Changes to an antibody Fv against a WXG100 family protein

The target is the WXG100 family type VII secretion target from Neobacillus niacini.

Target sequence: MGINVHLAHSQANKISHYASTLRDVQQHLMQTRGSLNNGWQAQEMLYVNQAIEQMNREMMALASKLEGISSDISSAADGIKQEEEAKAKADSEAKAKAEAKKAHEKK

Starting Fv sequence: VH: EVQLQQSGTVLARPGASVKMSCEASGYNFSHYDAHWVKQRPGQGLEWIGAIYPGSGDTSYIQKFKGKAKLTAVTSTTSVYMELSSLTNEDSAVYYCTLVRKYTGNSYWGQGTLVTVSA VL: EIVLTQSPVTLSVTPGDSVSLSCRASRDVRMRLHWFQQTSHESPRLLIKYVMESLSGIPSRFSGSGSGTDFTLSINSVETEDFGMYFCQQIYDDLYTFGGGTKLEIK

The two are predicted to dock like this:
């Protein structure tokens, strides 16, 4: 049973789409922070801003990891497929050589 | 690590065409999208277009439609750009850059200088 | 096509100064904005992707911020190797564009 490279790439694309969604959430978070800071300038906003910045860093790290996973899945699938094709080619050539030898010996 | 090697300096006359190359080494070329960027002397960067080796699709900014043609040879690690109907406005350094699919990391060639003069 | 306007055009500073470079987009590009550095006569290199994600090996003095239409590249304590050109790039739509660039030069 060989690897389904097309399915693996499709899954990598889906994971990459989730990473893209996380980066959109980062934008919404930054816009919310801007709105909060425009509407309230108390010392307590320091703690809110620190929490928002920490969340932003965590979302960035997660998006980056998902992009890396997408890349790794795609690369691994392509590598496995290349190995399967190389083995199939080697087996086919060996079989053809054996068939040619058989034909020669019957003569 | 991706290494890019672009073809050498081109001296051309107005009205001619030039085809330049960008060869990648070190990785499976199909994991990258190839982009081309123009930079005239002392000026900024101008995005020309991209070719997506997996699908063969291309996209060009309007200014370069009909001026630039991008091709890729999937059996090798090479991308090409052809510029047609050259004028002195086409005198520039042309960079190829490979953008890693999914991560967006980019790697740049050394540039190809094109000089168009009568 | 999305227009990116960078300011200032030229920024003259002394090593050790901290600076901010502005990039403004003609429409909302979400978090899909990159920063490139081009020093001397070298090829550009990707410095920060997705507004704020630094590439491996980029000094921590470089940071990015913003979202939507307004973006900032900050350099804390400029070093001599930092002088050169800085470009923002949007990758929001299929037709990528660069800003006009900011030249960082020694005062």
């Amino acid at each position: 049973m060989g690897i389904n490279v097309h399915l693996a790439h499709s899954q990598a694309n889906k994971i990459s789409h989730y990473a893209s969604t996380l980066r959109d959430v980062q934008q919404h978070l930054m816009q919310t922070r801007g709105s909060l800071n425009n509407g309230w300038q108390a010392q307590e906003m320091l703690y809110v801003n620190q929490a928002i910045e920490q969340m932003n860093r965590e979302m960035m790290a997660l998006a980056s990891k998902l992009e890396g996973i997408s890349s790794d899945i795609s690369s691994a699938a392509d590598g496995i497929k290349q190995e399967e094709e190389a083995k199939a080619k080697a087996d086919s050539e060996a079989k053809a050589k054996a068939e040619a030898k058989k034909a020669h010996e019957k003569k | 690590e991706v290494q890019l090697q672009q073809s050498g300096t081109v001296l051309a006359r107005p009205g001619a065409s030039v085809k330049m190359s960008c060869e990648a080494s070190g990785y499976n070329f199909s994991h990258y999208d190839a982009h081309w960027v123009k930079q005239r002397p002392g000026q900024g960067l101008e995005w020309i277009g991209a070719i997506y080796p997996g699908s063969g699709d291309t996209s060009y900014i309007q200014k370069f439609k009909g001026k630039a043609k991008l091709t890729a040879v999937t059996s090798t690690t090479s991308v090409y750009m052809e510029l047609s109907s050259l004028t002195n406005e086409d005198s520039a350094v042309y960079y190829c850059t490979l953008v890693r699919k999914y991560t967006g990391n980019s790697y740049w060639g050394q540039g190809t200088l094109v000089t168009v003069s009568a | 096509e999305i227009v990116l306007t960078q300011s200032p055009v030229t920024l003259s500073v002394t090593p050790g100064d901290s600076v901010s470079l502005s990039c403004r987009a003609s429409r909302d590009v979400r978090m899909r904005l990159h920063w490139f550095q081009q020093t001397s006569h070298e090829s550009p290199r990707l410095l920060i992707k997705y507004v704020m994600e630094s590439l491996s090996g980029i000094p921590s003095r470089f940071s990015g911020s913003g979202s939507g239409t307004d973006f900032t590249l900050s350099i804390n304590s400029v070093e001599t190797e930092d002088f050169g050109m800085y470009f923002c790039q949007q990758i929001y739509d299929d037709l990528y564009t660069f800003g006009g660039g900011t030249k960082l030069e020694i005062k």

All structures and binding outcomes described here come from computational prediction, not from measurement.

The first candidate carries L:Tyr50Arg (H: and L: mark the binder's heavy and light chains, each numbered sequentially, and target residues have no prefix), and the predicted effect is strongly negative. In the starting design, this CDR-L2 tyrosine rests against target Arg23. With arginine in its place, no reliable binding pose emerges, possibly because the change removes a ring and sets one positive charge against another. The starting design remains the parent sequence.

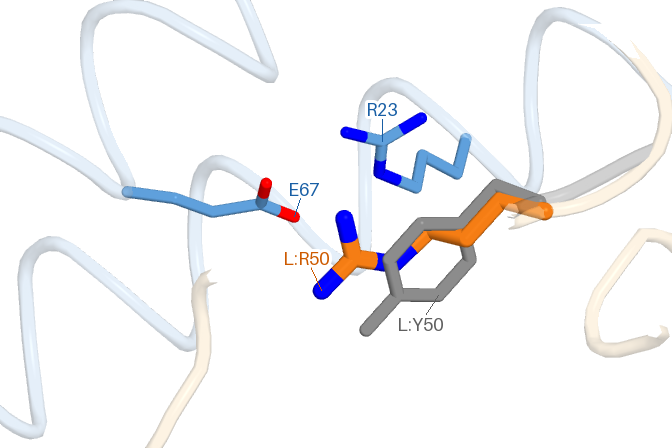
L:Tyr50Arg is overlaid on the parent pose near target Arg23 and Glu67, with the old side chain gray, the new one orange and target residues blue. These views use one predicted model apiece and draw its polar contacts as dashes; the text follows the consensus of the predictions, so the two can differ.

Combining H:Asn28Ile, H:Tyr102Phe and L:Tyr50Phe has a positive predicted effect. In CDR-H1, H:Asn28 grazes Asp78 and Gln82, whereas isoleucine makes no steady contact. In CDR-H3, H:Phe102 gives up the tyrosine's hydrogen bond to Asn13 but still lies against Ala12, Asn13, Ser16, Ser70 and Ser71. L:Phe50 keeps the contact with Arg23 and adds Glu67.

Elsewhere, H:Arg100 trades a hydrogen bond to Ser75 for a salt bridge with Asp72. H:Lys101 gains a salt bridge with Asp78 and a backbone hydrogen bond to Ser71, while H:His31 loses hydrogen bonds to Ser75 and Asp78. No single change can be credited, and all three pass into the new parent sequence.

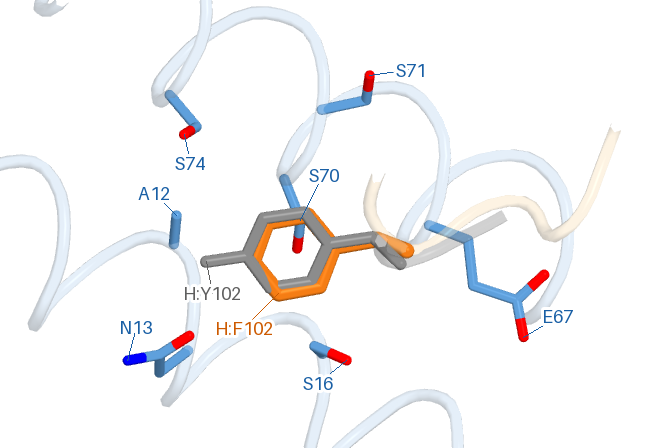
H:Tyr102Phe is shown with target Ala12, Asn13, Ser16, Ser70 and Ser71.

For H:Phe102Trp, the predicted effect is strongly negative. The phenylalanine fits against two helical stretches of the target, around Asn13 and Ser70, and the tryptophan candidate cannot be placed with confidence. The double ring may be too large for this site.

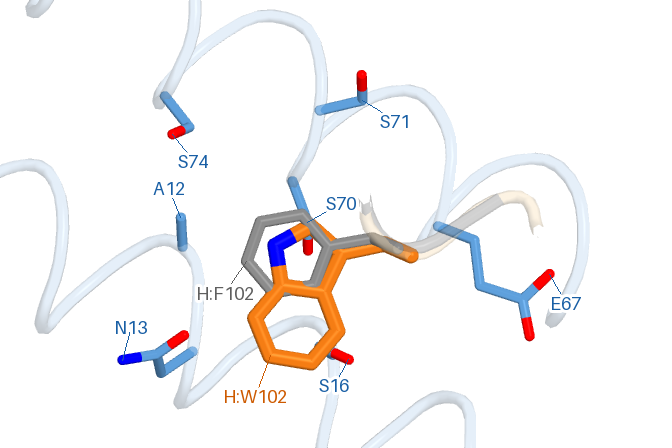
H:Phe102Trp is overlaid on the parent pose near target Asn13, Ser16, Ser70 and Ser71.

Together, H:Arg100Phe, L:Arg32Lys and L:Glu53Asp have a large negative predicted effect. In the parent sequence, H:Arg100 bonds to Ser71 and Asp72, and L:Arg32 brushes Ser20. L:Glu53 forms a salt bridge with Arg23, touches Met60 and hydrogen bonds to Ser64. The candidate has no dependable pose. Phenylalanine cannot replace the arginine's polar bonds, and aspartate may fall short of Arg23, but these contributions cannot be separated.

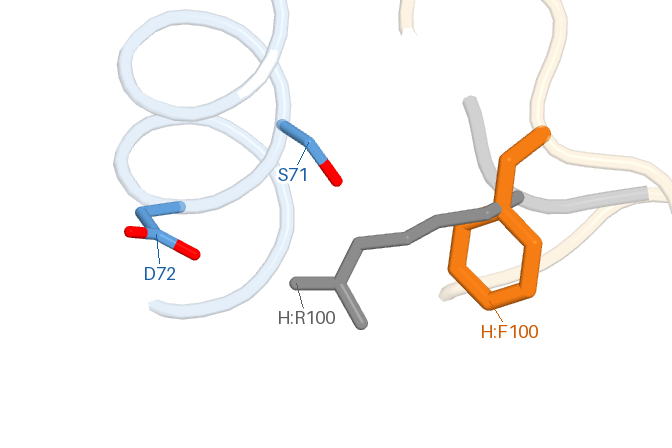
H:Arg100Phe is overlaid on the parent pose beside target Ser71 and Asp72.

The next candidate carries H:Ser30Phe, whose predicted effect is positive. The CDR-H1 serine contacts Ser75 and Asp78, and phenylalanine extends that footprint along the helix to Gly79 and Gln82. A larger hydrophobic side chain probably covers more of this surface, where the glycine leaves room. H:His31 also gains a hydrogen bond to Asp72, while H:Lys101 loses its salt bridge with Asp78. This candidate becomes the parent sequence.

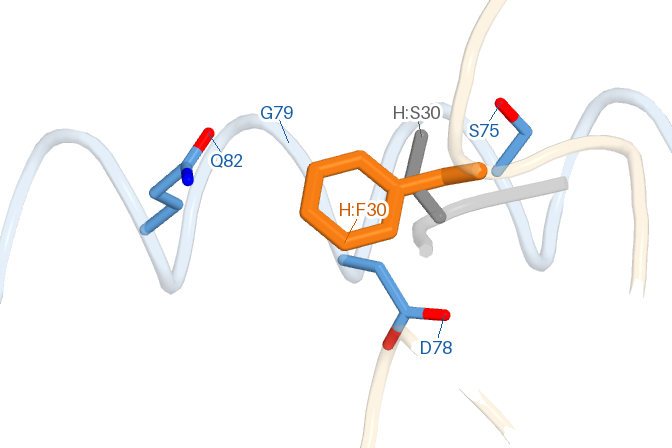
H:Ser30Phe is shown with target Ser75, Asp78, Gly79 and Gln82.

With H:Phe30Met, H:Arg100Val and L:Phe50Tyr, the predicted effect is strongly negative. The methionine only grazes Asp78, and the valine scarcely reaches Ser71, losing the arginine's hydrogen bond there and its salt bridge with Asp72. H:His31 also lets go of Asp72, and L:Met52 leaves Gln26 and Met30. Because L:Tyr50 still contacts Arg23 and Glu67, the heavy-chain changes seem the likelier cause.

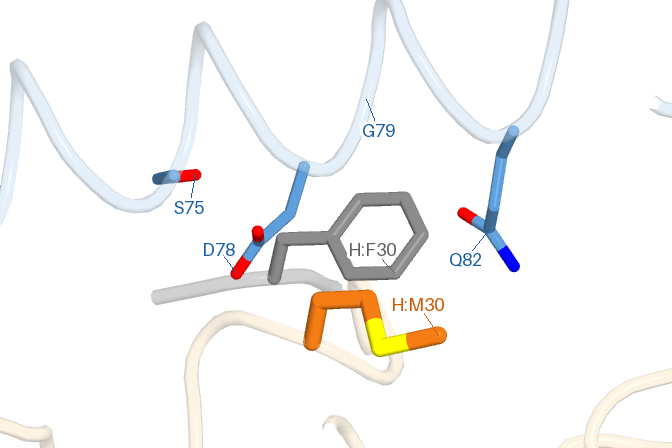
H:Phe30Met is shown with target Ser75, Asp78, Gly79 and Gln82.

H:Phe30Ser, H:Phe102Arg and L:Phe50Tyr jointly give a large negative predicted effect, and no convincing complex forms. Two of these changes restore starting residues that were compatible with a pose. Suspicion therefore falls on H:Arg102, a flexible, charged replacement for the ring beside Asn13 and Ser70, although this candidate does not isolate it.

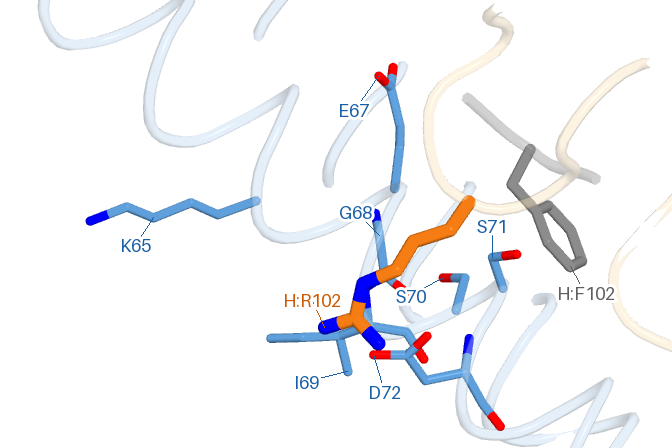
H:Phe102Arg is overlaid on the parent pose near target Glu67, Ser70, Ser71 and Asp72.

The predicted effect of L:Arg32Met is strongly negative. This CDR-L1 arginine hydrogen bonds to Ser20 in the starting design but only skims it in the parent sequence. Even so, methionine leaves the Fv without a reliable pose, a loss that so faint a contact does not explain.

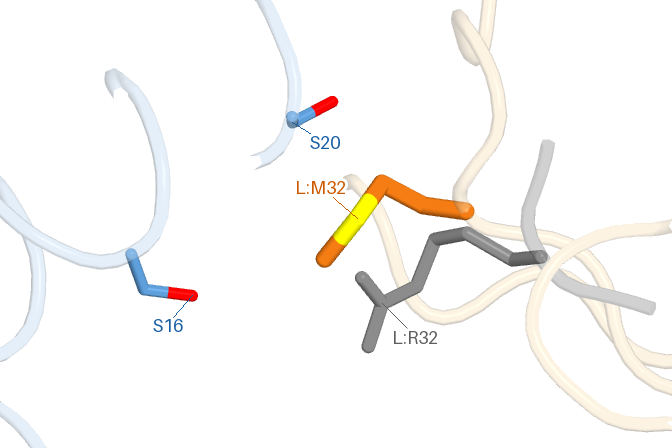
L:Arg32Met is shown with target Ser16 and Ser20.

L:Arg32Val also has a strongly negative predicted effect. A short, branched side chain replaces the arginine near Ser20, and the placement of the Fv is again uncertain. Since the longer methionine fares similarly, length alone is unlikely to be the issue.

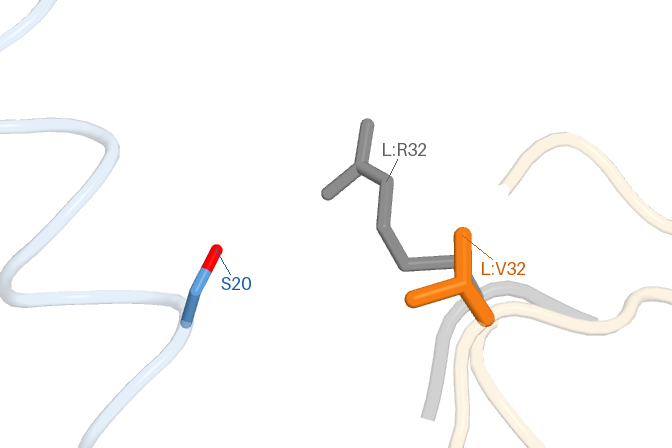
L:Arg32Val is overlaid on the parent pose beside target Ser20.

For the combination of H:Ile28Thr, H:Phe102His and H:Thr103Arg, the predicted effect is large and negative. In the parent sequence, H:Ile28 hardly meets Ser75, while H:Phe102 and H:Thr103 both lie against Glu67. The candidate yields no trustworthy pose. Altering adjacent CDR-H3 residues may disturb the loop's fit, and any attraction between the new arginine and Glu67 appears insufficient to compensate.

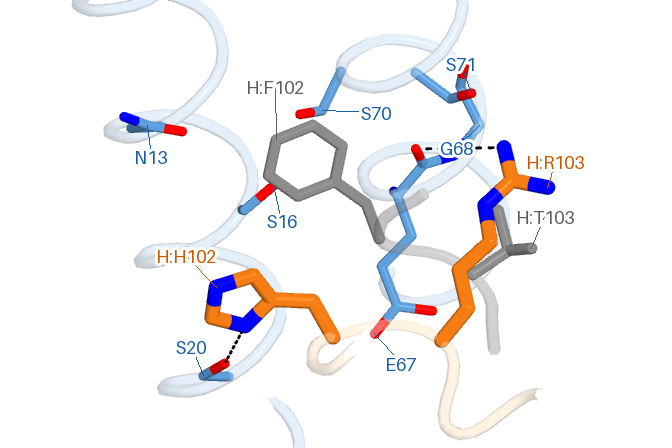
H:Phe102His and H:Thr103Arg are shown with target Asn13, Ser16, Ser20, Glu67 and Ser70.

With L:Arg32Gly, the predicted effect is strongly negative. The side chain near Ser20 disappears, and no pose is well supported. Taken with the methionine and valine results, this suggests an indirect role for the arginine, perhaps through its charge or its support of neighboring loops.

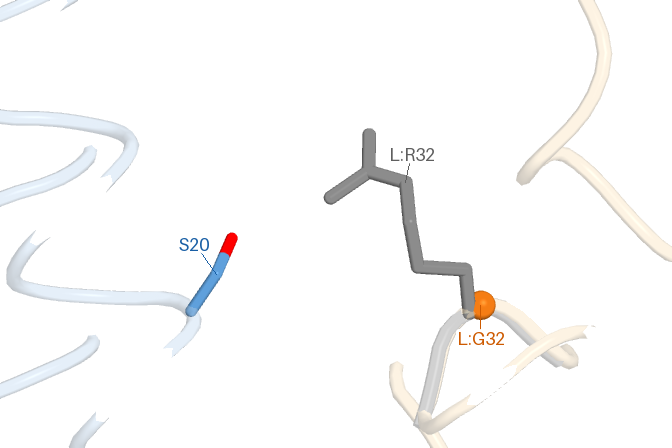
L:Arg32Gly is overlaid on the parent pose beside target Ser20.

H:His31Asn produces a large negative predicted effect. The CDR-H1 histidine sits against Ser71 and Ser75, with a hydrogen bond to Asp72 and a backbone hydrogen bond to Ser75. Asparagine can also form hydrogen bonds, yet gives no dependable pose, so the ring's shape and reach may matter.

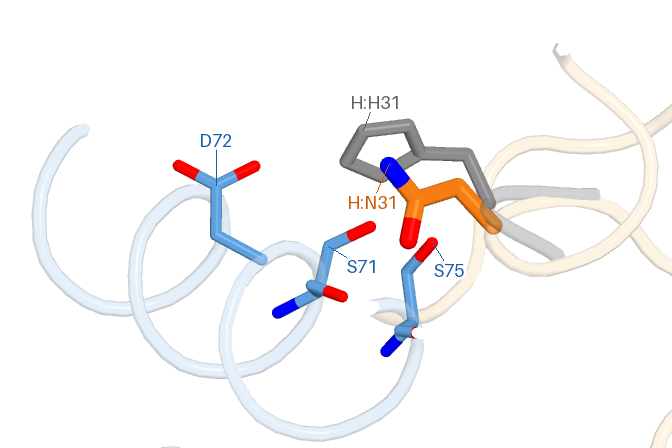
H:His31Asn is overlaid on the parent pose near target Ser71, Asp72 and Ser75.

For H:Phe30Leu, the predicted effect is roughly neutral. Leucine keeps the contacts with Asp78 and Gln82 but not those with Ser75 and Gly79, and H:His31 loses its hydrogen bond to Asp72. Hydrophobic bulk that reaches Gln82 thus appears sufficient without an aromatic ring, and that hydrogen bond seems dispensable. The parent sequence retains phenylalanine.

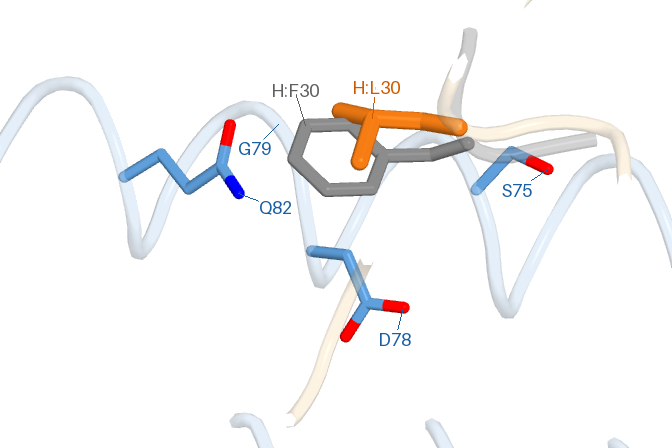
H:Phe30Leu is shown with target Ser75, Asp78, Gly79 and Gln82.

The change H:Arg100Ile has a strongly negative predicted effect. Isoleucine's side chain can supply neither the hydrogen bond to Ser71 nor the salt bridge with Asp72, and the Fv finds no clear position. This result isolates the arginine and suggests that its loss also contributes to the earlier outcomes with phenylalanine and valine.

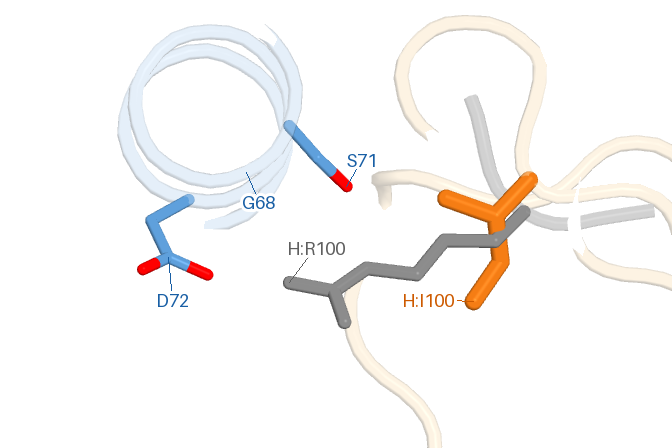
H:Arg100Ile is overlaid on the parent pose near target Gly68, Ser71 and Asp72.

When the candidate carries L:Phe50Lys, the predicted effect is strongly negative. The ring that rests on Arg23 and Glu67 is gone, and no credible pose remains. Lysine could in principle pair with Glu67, but, as with arginine here, lost packing and repulsion from Arg23 may dominate.

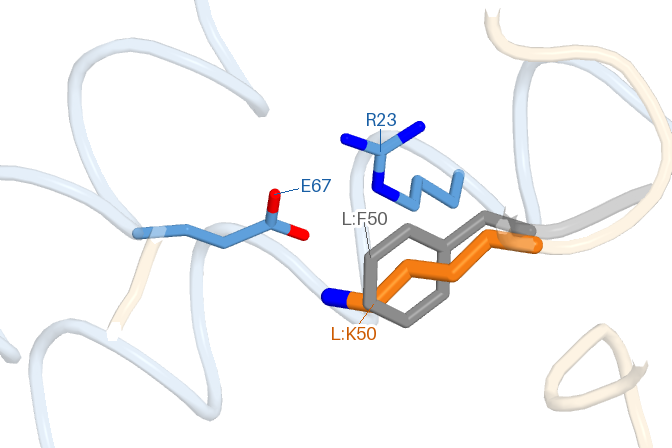
L:Phe50Lys is overlaid on the parent pose beside target Arg23 and Glu67.

H:His31Ser, H:Phe102His and L:Phe50Tyr together have a negative predicted effect. H:Ser31 hydrogen bonds to Ser75 but lacks the contacts with Ser71 and Asp72. H:His102 gains hydrogen bonds to Ser16, Ser70 and Ser74 while losing Ala12, Glu67 and Ser71, and L:Tyr50 touches only Arg23. The pose shifts, and H:Phe30 leaves Ser75, Gly79 and Gln82. The new polar bonds apparently do not repay the lost packing, and the parent sequence stands.

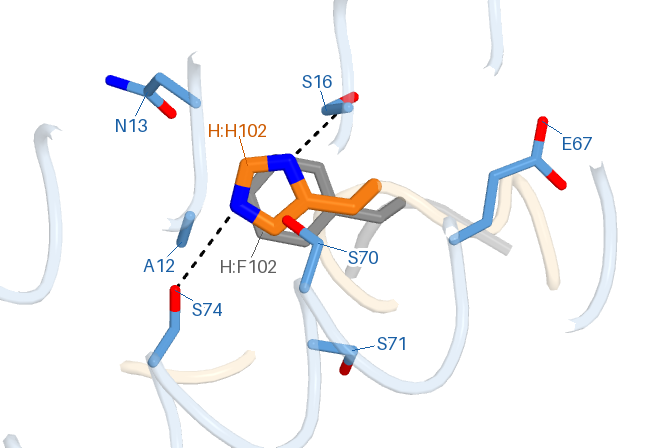
H:Phe102His is shown with target Asn13, Ser16, Ser70, Ser71 and Ser74.

The best design overall carries H:Asn28Ile, H:Ser30Phe, H:Tyr102Phe and L:Tyr50Phe. Relative to the start, their combined predicted effect is strongly positive, although the interface is modelled with only moderate confidence.

Final Fv sequence: VH: EVQLQQSGTVLARPGASVKMSCEASGYIFFHYDAHWVKQRPGQGLEWIGAIYPGSGDTSYIQKFKGKAKLTAVTSTTSVYMELSSLTNEDSAVYYCTLVRKFTGNSYWGQGTLVTVSA VL: EIVLTQSPVTLSVTPGDSVSLSCRASRDVRMRLHWFQQTSHESPRLLIKFVMESLSGIPSRFSGSGSGTDFTLSINSVETEDFGMYFCQQIYDDLYTFGGGTKLEIK

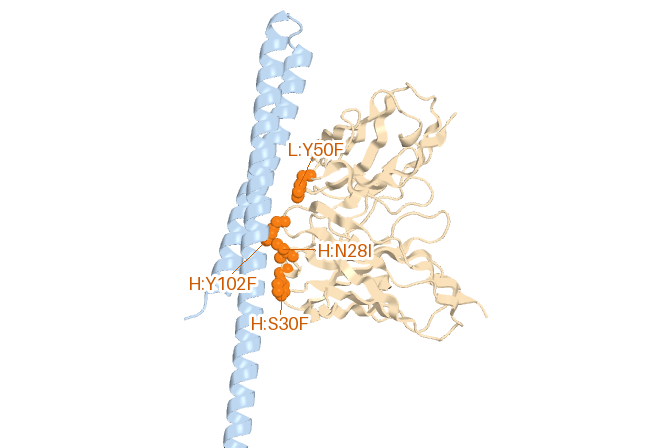
The whole final complex shows the target in pale blue and the binder in pale orange, with side chains that differ from the start as orange spheres.

Against this target, the predictions favor hydrophobic side chains laid on the helices, supported by matched charges. On the heavy chain, they favor H:Phe30 or H:Leu30 reaching Asp78 and Gln82, H:His31 against Ser71 and Ser75, H:Arg100 paired with Asp72, and H:Phe102 on the patch around Asn13 and Ser70. On the light chain, they favor an aromatic ring such as L:Phe50 against Arg23, and retention of L:Arg32 despite its slight contact. The best model also keeps salt bridges from L:Arg30 to Asp24 and from L:Glu53 to Arg23, though neither is tested alone. The predictions disfavor a positive charge in place of L:Phe50, nonpolar replacements for H:Arg100 or L:Arg32, tryptophan in place of H:Phe102, and a smaller polar residue in place of H:His31.